Interviewer: The target is a GNAT family N-acyltransferase from Rhodobacterales.

Its sequence: GIGRSYSAQHYDLGGLRDFAGPMLEVGRFCVHPAHPDPEILRIAWAVLTRHVDATGAQLLFGCSSFPGTDTEGYANAFAMLRERHLAPKQWLPRVKAPEVFRFPPLPRSLDAPRARALMPPLLRTYLMMGGWVSDHAVMDRQLNTMHVFTGVEVGTIPSARVRALRQMAGRVGQGDRGFQTPARASPLPR

The starting minibinder: MRARARVVRGGEVIYRNPDGEELELPPPPEDDPDVDYIQIEFSDGTTMEIVDTSVELALRLVAQL

Predicted starting complex, target first:
Amino acid sequence: GIGRSYSAQHYDLGGLRDFAGPMLEVGRFCVHPAHPDPEILRIAWAVLTRHVDATGAQLLFGCSSFPGTDTEGYANAFAMLRERHLAPKQWLPRVKAPEVFRFPPLPRSLDAPRARALMPPLLRTYLMMGGWVSDHAVMDRQLNTMHVFTGVEVGTIPSARVRALRQMAGRVGQGDRGFQTPARASPLPR
Amino acid sequence: MRARARVVRGGEVIYRNPDGEELELPPPPEDDPDVDYIQIEFSDGTTMEIVDTSVELALRLVAQL
């Protein structure tokens, strides 16, 4: 159940025990910081969409990571998340981790494009699908990251966006053409 | 596609998709238990983990990569 998830190690997810329907957790989702390829992010989302369809999941959730622990440098991004993208009250995660940064209120003059640019691409994709977040970030000094809890109710994603993701997912299943890149990666770490 | 994937259950890798060449899937266990996770590494070094998935569905997912 939800209490045994990776996310439940860092967030009190007691409110989500009442969510009706199957849930799917995305564990760690790490974009390579030195050489990000936006097409790979789209392909990863297409793979995930196919799996959501296969499992029947109605909630997709996980942690979205910000590089580093610079709370002041991310303050405007967090303020935007608090103002525009909080989880519904009944599902809002409570604080559990020992070190957190609670999101500040929106400042009077916010540079919205700059604040959005501070958000990781994965988080922006969740938000475009109608996703929502915790009201705090968890500090992970060992990994030099901060992360926020993120959820998406699959049934609330706009139909046109679902169709686009499924079209991309169908191309993934038809062979190498939709996934093909010129470089081969090293074997996965052990 | 050039994604690499591994399926982990009980702390052990039970299937590994080598550079897209190995496609013969092992039969799933009869009771179809859940895996610990699937890890997928894309060609740019991006990785994604998926949990809450049965062995059968995990093997089906990685076979399509």

All structures and binding outcomes here are predictions from modelled complexes, not measurements.

Take a binder variant with tyrosine in place of Asp44 and arginine in place of Thr53. Does it gain affinity?

Designer: No, predicted affinity falls sharply, and the model cannot place the binder reliably. Both are loop residues: Asp44 hydrogen-bonds to the backbone of target Asp37 and rests against target Ile40, while Thr53 hydrogen-bonds to target His51. Larger side chains may not fit these polar sites, though either mutation could be responsible. The starting design remains our template, the best so far.

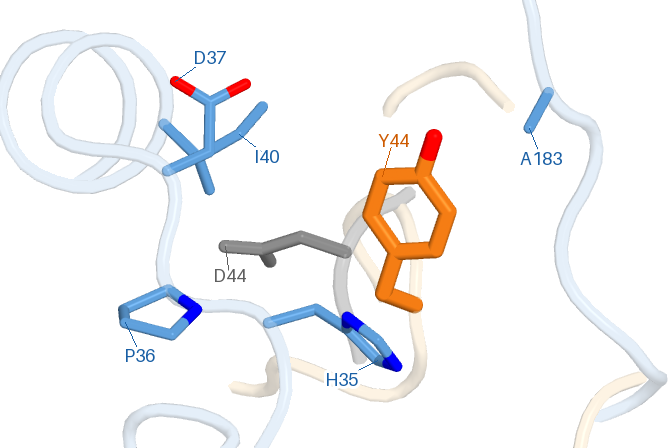
Tyrosine in place of Asp44, laid onto the earlier pose near target Pro36, Asp37 and Ile40, with the old side chain gray, the new one orange and target residues blue. Throughout, dashed lines are the polar contacts of just the one model drawn; the text counts only contacts that most of the models share.

Interviewer: True or false: arginine in place of Gln39 strengthens binding.

Designer: False; predicted binding is essentially unchanged. Gln39, on the binder's third strand, has no consistent contact. Arginine brings a positive charge near target Arg28 and the pose shifts, with no evident benefit. We keep glutamine.

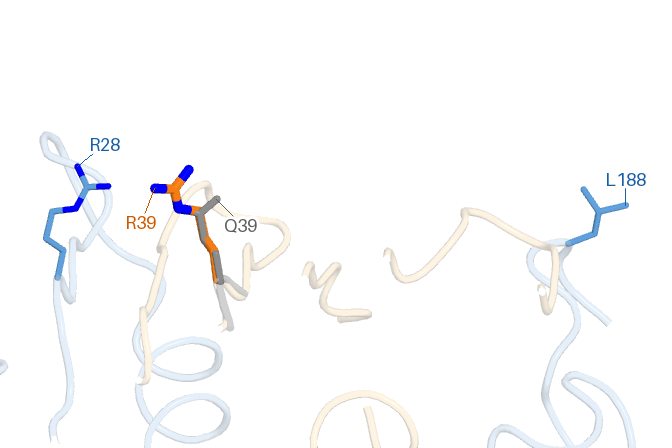
Arginine in place of Gln39, with target Arg28 and Leu188.

Interviewer: Does valine in place of both Met48 and Glu49 weaken binding?

Designer: Yes, the model says it does, and the pose becomes uncertain. Both sit on the binder's fourth strand. Met48 nestles among target Phe29, Ala44, Val47 and Leu48, while Glu49 pairs its backbone with the target's and forms a salt bridge with target Arg28. Valine suits strands, but probably lacks the reach for one job and the charge for the other. Neither mutation is kept.

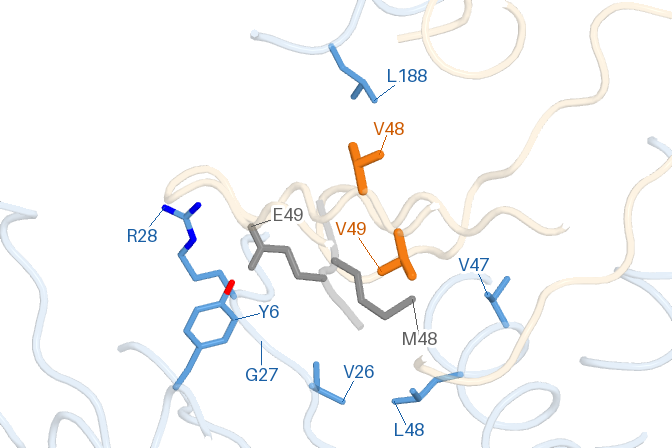
Valines in place of Met48 and Glu49, laid onto the earlier pose near target Arg28, Val47 and Leu48.

Interviewer: Does binding survive glutamate in place of Asp52 intact?

Designer: Yes, intact in the prediction. The loop aspartate sits near a like charge, target Glu25, which glutamate avoids. As the pose shifts, binder Asp34 gains a salt bridge with target Arg4, but binder Thr53 loses its hold on target His51. These may cancel out, and the template stands.

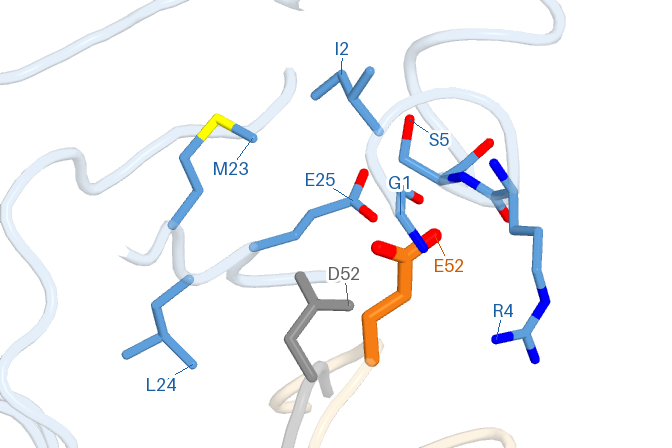
Glutamate in place of Asp52, with target Arg4, Leu24 and Glu25.

Interviewer: Would leucine in place of Met1, plus histidine in place of Ile50, make a stronger or weaker candidate?

Designer: Much weaker, the model suggests, with no dependable pose. Met1 only grazes target Ile43 and Asp176, whereas Ile50, on the fourth strand, lies against target Leu48. I suspect a polar ring suits that hydrophobic spot poorly, but this pair cannot separate the causes. Both are dropped.

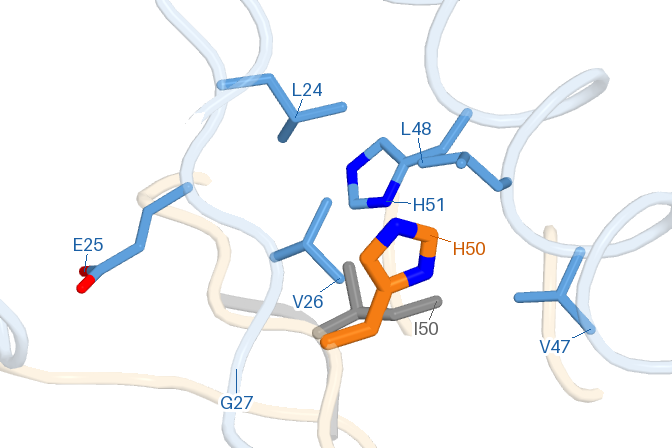
Histidine in place of Ile50, with target Leu24, Val26, Leu48 and His51.

Interviewer: Is isoleucine in place of Ala3 a gain-of-affinity mutation?

Designer: Yes, predicted affinity improves. Alanine, near the binder's N-terminus, has no regular contact. Isoleucine just reaches Ile43 and Val47 on the target's helix, and the pose shifts. Extra hydrophobic cover may help, although such light contact is an incomplete explanation. This becomes the template.

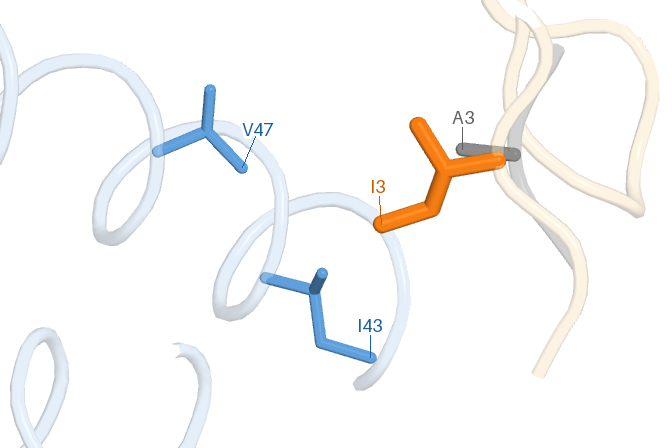
Isoleucine in place of Ala3, with target Ile43 and Val47.

Interviewer: True or false: methionine in place of Glu49, with tyrosine in place of Arg60, strengthens binding.

Designer: False; predicted binding gets far weaker, and no convincing pose emerges. Arg60, on the binder's helix, merely brushes target Ala54. Methionine cannot reproduce Glu49's salt bridge with target Arg28. Both variants that remove this glutamate do badly, suggesting its charge matters, though each carries another mutation. The template stays.

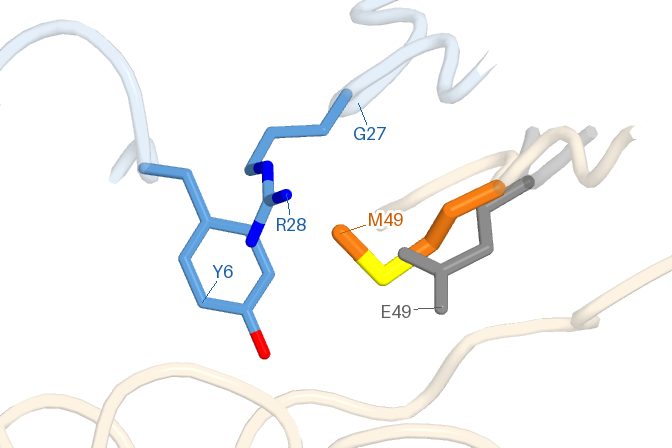
Methionine in place of Glu49, with target Tyr6, Gly27 and Arg28.

Interviewer: Does alanine in place of Pro26, with phenylalanine in place of Leu65, weaken binding?

Designer: Yes, it is predicted to. Binder loop position 26 has no stable contact either way. At the C-terminus, leucine meets target Val47, while phenylalanine also reaches target Ile43, Ala46, Arg50 and Val172. But the pose shifts, and despite some gains elsewhere, binder Ile50 leaves target Leu48 and binder Leu57 leaves target Thr55. The ring may displace useful packing, or losing proline may loosen the loop. We keep neither.

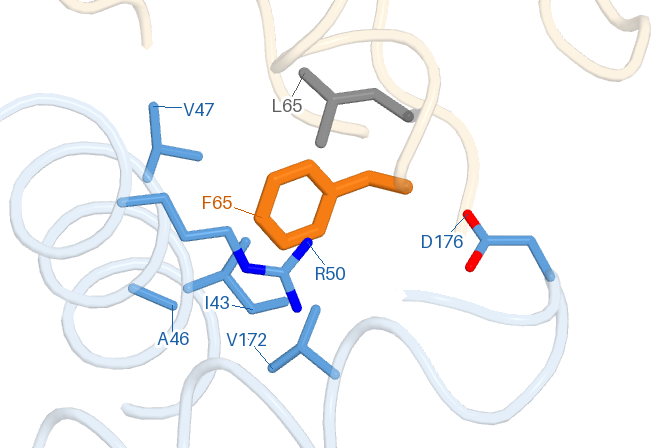
Phenylalanine in place of Leu65, with the old binder laid onto the new pose near target Ile43, Val47, Arg50 and Val172.

Interviewer: Does binding survive leucine in place of Met1 on its own?

Designer: Yes, it is modelled as intact. In this template Met1 lies against target Ile40 and Ile43, and leucine, also hydrophobic, does the same. Binder Glu49 loses a hydrogen bond to the backbone of target Arg28 without apparent cost. This points toward His50 as the earlier pair's problem, although the template was different then. Methionine stays.

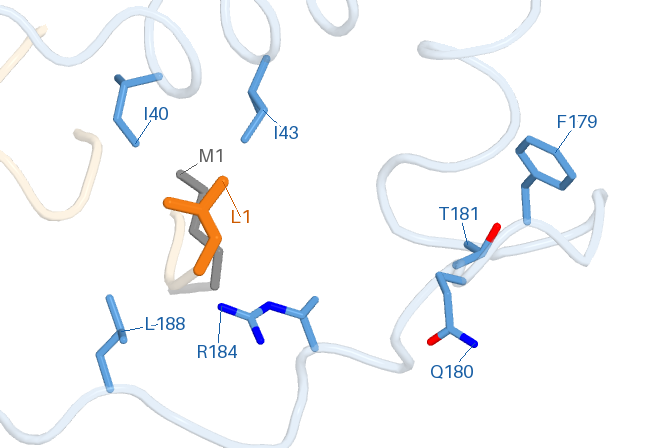
Leucine in place of Met1, with target Ile40, Ile43 and Phe179.

Interviewer: Would alanine in place of Leu57 make a stronger or weaker candidate?

Designer: Stronger, by the prediction. Leu57, on the binder's helix, presses against target Thr55, whereas alanine only skims that residue and target His51. A turn along, binder Leu61 gains contact with target Arg50. Removing bulk may let the helices settle together better, and alanine itself favors helix. This is the new template.

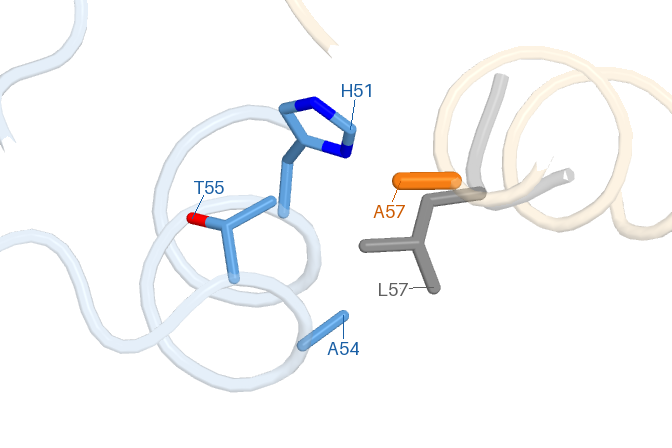
Alanine in place of Leu57, with target His51, Ala54 and Thr55.

Interviewer: Does histidine in place of Leu61 bring a gain in affinity?

Designer: No, it greatly reduces predicted affinity. Leucine sits against target Val47, Arg50 and His51, and histidine loses the Val47 contact. The pose shifts, breaking hydrogen bonds from binder Pro27 and Glu49 to target Arg28, and from binder Gln64 to target Arg50. A rigid, polar ring seems to fit poorly between these helices, so leucine stays.

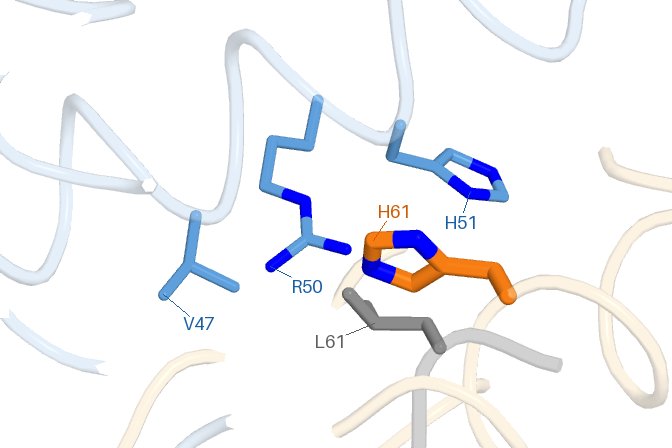
Histidine in place of Leu61, with target Val47, Arg50 and His51.

Interviewer: True or false: leucine in place of Ile38, with tyrosine in place of Leu61, strengthens binding.

Designer: False; computed binding is much weaker, and the binder's placement is unresolved. Ile38, on the third strand, contacts target His51, as does Leu61. Another ring at binder position 61 is a plausible cause, but reshaping Ile38 could contribute too. Both are discarded.

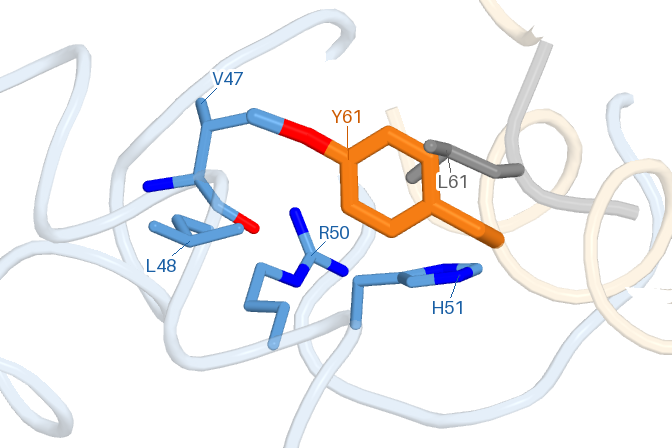
Tyrosine in place of Leu61, with target Val47, Leu48, Arg50 and His51.

Interviewer: Does valine in place of the binder's Ile40 weaken binding?

Designer: No, predicted binding looks unaffected. This third-strand isoleucine has only a glancing contact with target Val47, which the shorter valine gives up. That contact seems to contribute little, and the template is unchanged.

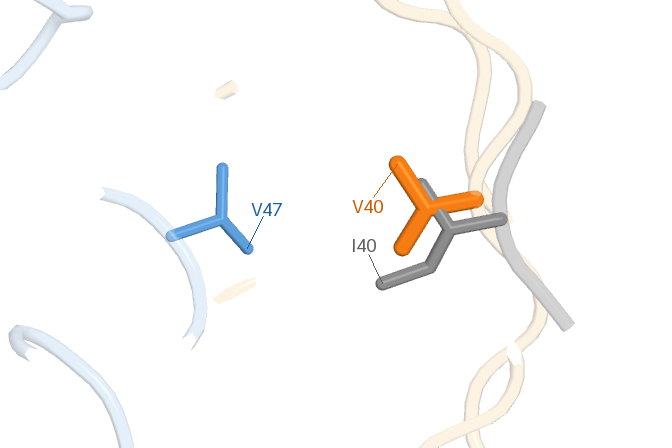
Valine in place of binder Ile40, with target Val47.

Interviewer: Does binding survive aspartate in place of Ser54 and proline in place of Val55?

Designer: Yes, and the prediction improves. Neither original residue holds a contact. Aspartate comes just within reach of target Thr55, proline stays clear, and binder Met48 gains packing against target Leu48. The pair sits where the binder's helix begins, and aspartate followed by proline is a classic helix starter, so it may steady the fold. Both enter the template, with no way to divide the credit.

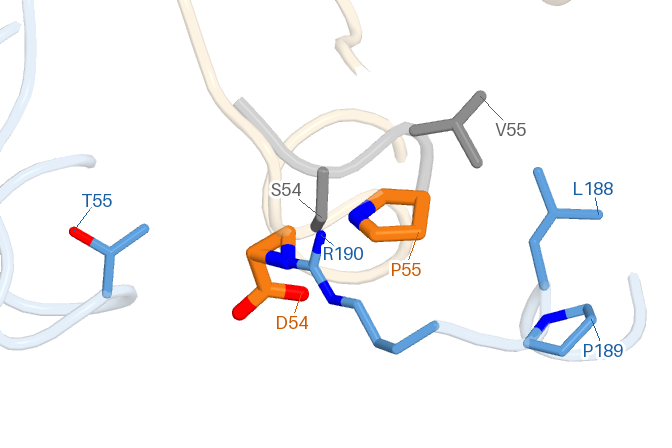
Aspartate in place of Ser54 and proline in place of Val55, with target Thr55, Pro189 and Arg190.

Interviewer: Would aspartate in place of Glu22, with threonine in place of Asp36, make a stronger or weaker candidate?

Designer: Stronger, the model indicates. Neither the loop position, 22, nor the third-strand position, 36, engages the target before or after. Elsewhere, binder Asp44 gains a hydrogen bond to the backbone of target Asp37, and binder Met48 reaches target Val26. Threonine favors strands, which might help, but the contacts give no direct explanation. Both are carried forward.

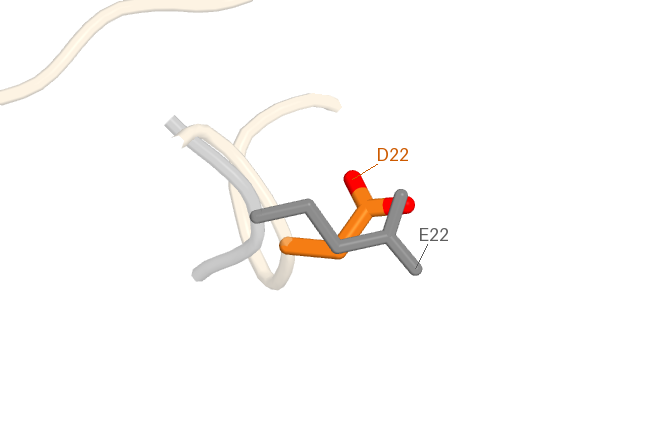
Aspartate in place of Glu22, with no target residue close enough to draw.

Interviewer: Do valine in place of Pro28 and glutamate in place of Leu61 together gain affinity?

Designer: No, predicted affinity is about the same. Binder loop position 28 remains marginal, near target Arg28. Glutamate keeps contact with target Val47 and forms a salt bridge with target Arg50, but leaves target His51. Nearby, binder Gln64 trades its hydrogen bond to target Arg50 for a backbone one with target Gln174, while binder Asp44 and Met48 each give up a contact. A flexible, charge-matched chain seems tolerable at 61, but the template stands.

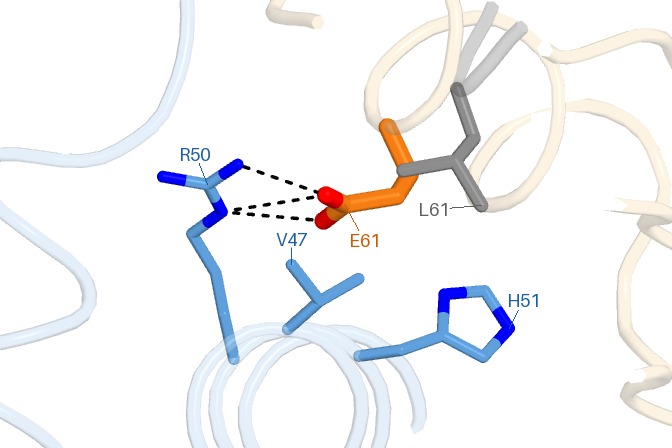
Glutamate in place of Leu61, with target Val47, Arg50 and His51.

Interviewer: True or false: aspartate in place of Met1, with phenylalanine in place of Leu61, strengthens binding.

Designer: False; predicted binding gets weaker. Aspartate abandons methionine's hydrophobic contact with target Ile40 and Ile43. Phenylalanine keeps leucine's partners, but binder Met48 loses target Val47 and binder Gln64 loses its hydrogen bond to target Arg50. Either mutation could be costly, and neither is kept.

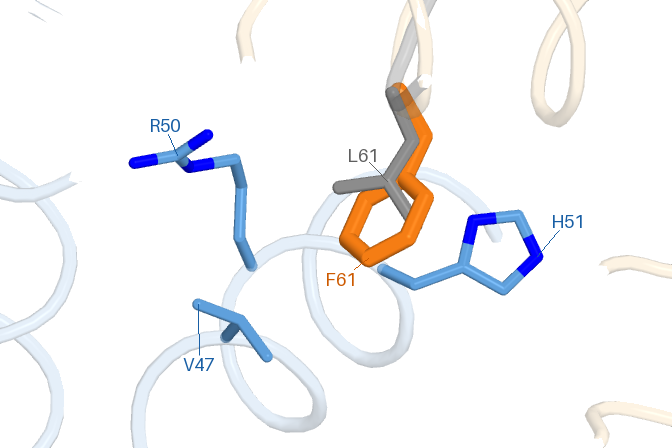
Phenylalanine in place of Leu61, with target Val47, Arg50 and His51.

Interviewer: Which design comes out best overall?

Designer: The template carrying Ile3, Asp22, Thr36, Asp54, Pro55 and Ala57. It has a confidently modelled interface and is predicted to bind far better than the starting design.

Its sequence: MRIRARVVRGGEVIYRNPDGEDLELPPPPEDDPDVTYIQIEFSDGTTMEIVDTDPEAALRLVAQL

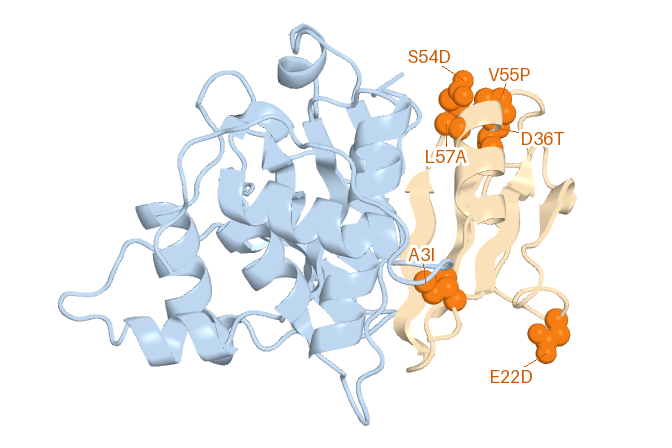
The final complex, with the target pale blue, the binder pale orange and side chains that differ from the start as orange spheres.

Interviewer: What does this target want from a binder?

Designer: The predictions favor a strand that pairs, through binder Thr47, Glu49 and Val51, with the backbone of target Cys30, Gly27 and Glu25. Hydrophobic side chains at binder Phe42, Met48 and Ile50 cover the adjoining surface, including target Phe29, Ala44 and Leu48, while Met1 and Ile3 lie toward target Ile43. Around that core, they favor an acid at binder position 49 for target Arg28, and small hydrogen-bonding residues at 44 and 53, though that evidence comes from paired mutations.

On the binder's helix, the models prefer aspartate and proline at the start, a small residue at 57, and a nonaromatic one at 61, where leucine serves and glutamate appears tolerated. Avoid rings at 61, since every variant with one is predicted to bind worse, and be wary of shortening Met48, making position 50 polar or adding bulk at 65. The predicted gains all come at the rim of the interface or away from it, with the central side chains left in place.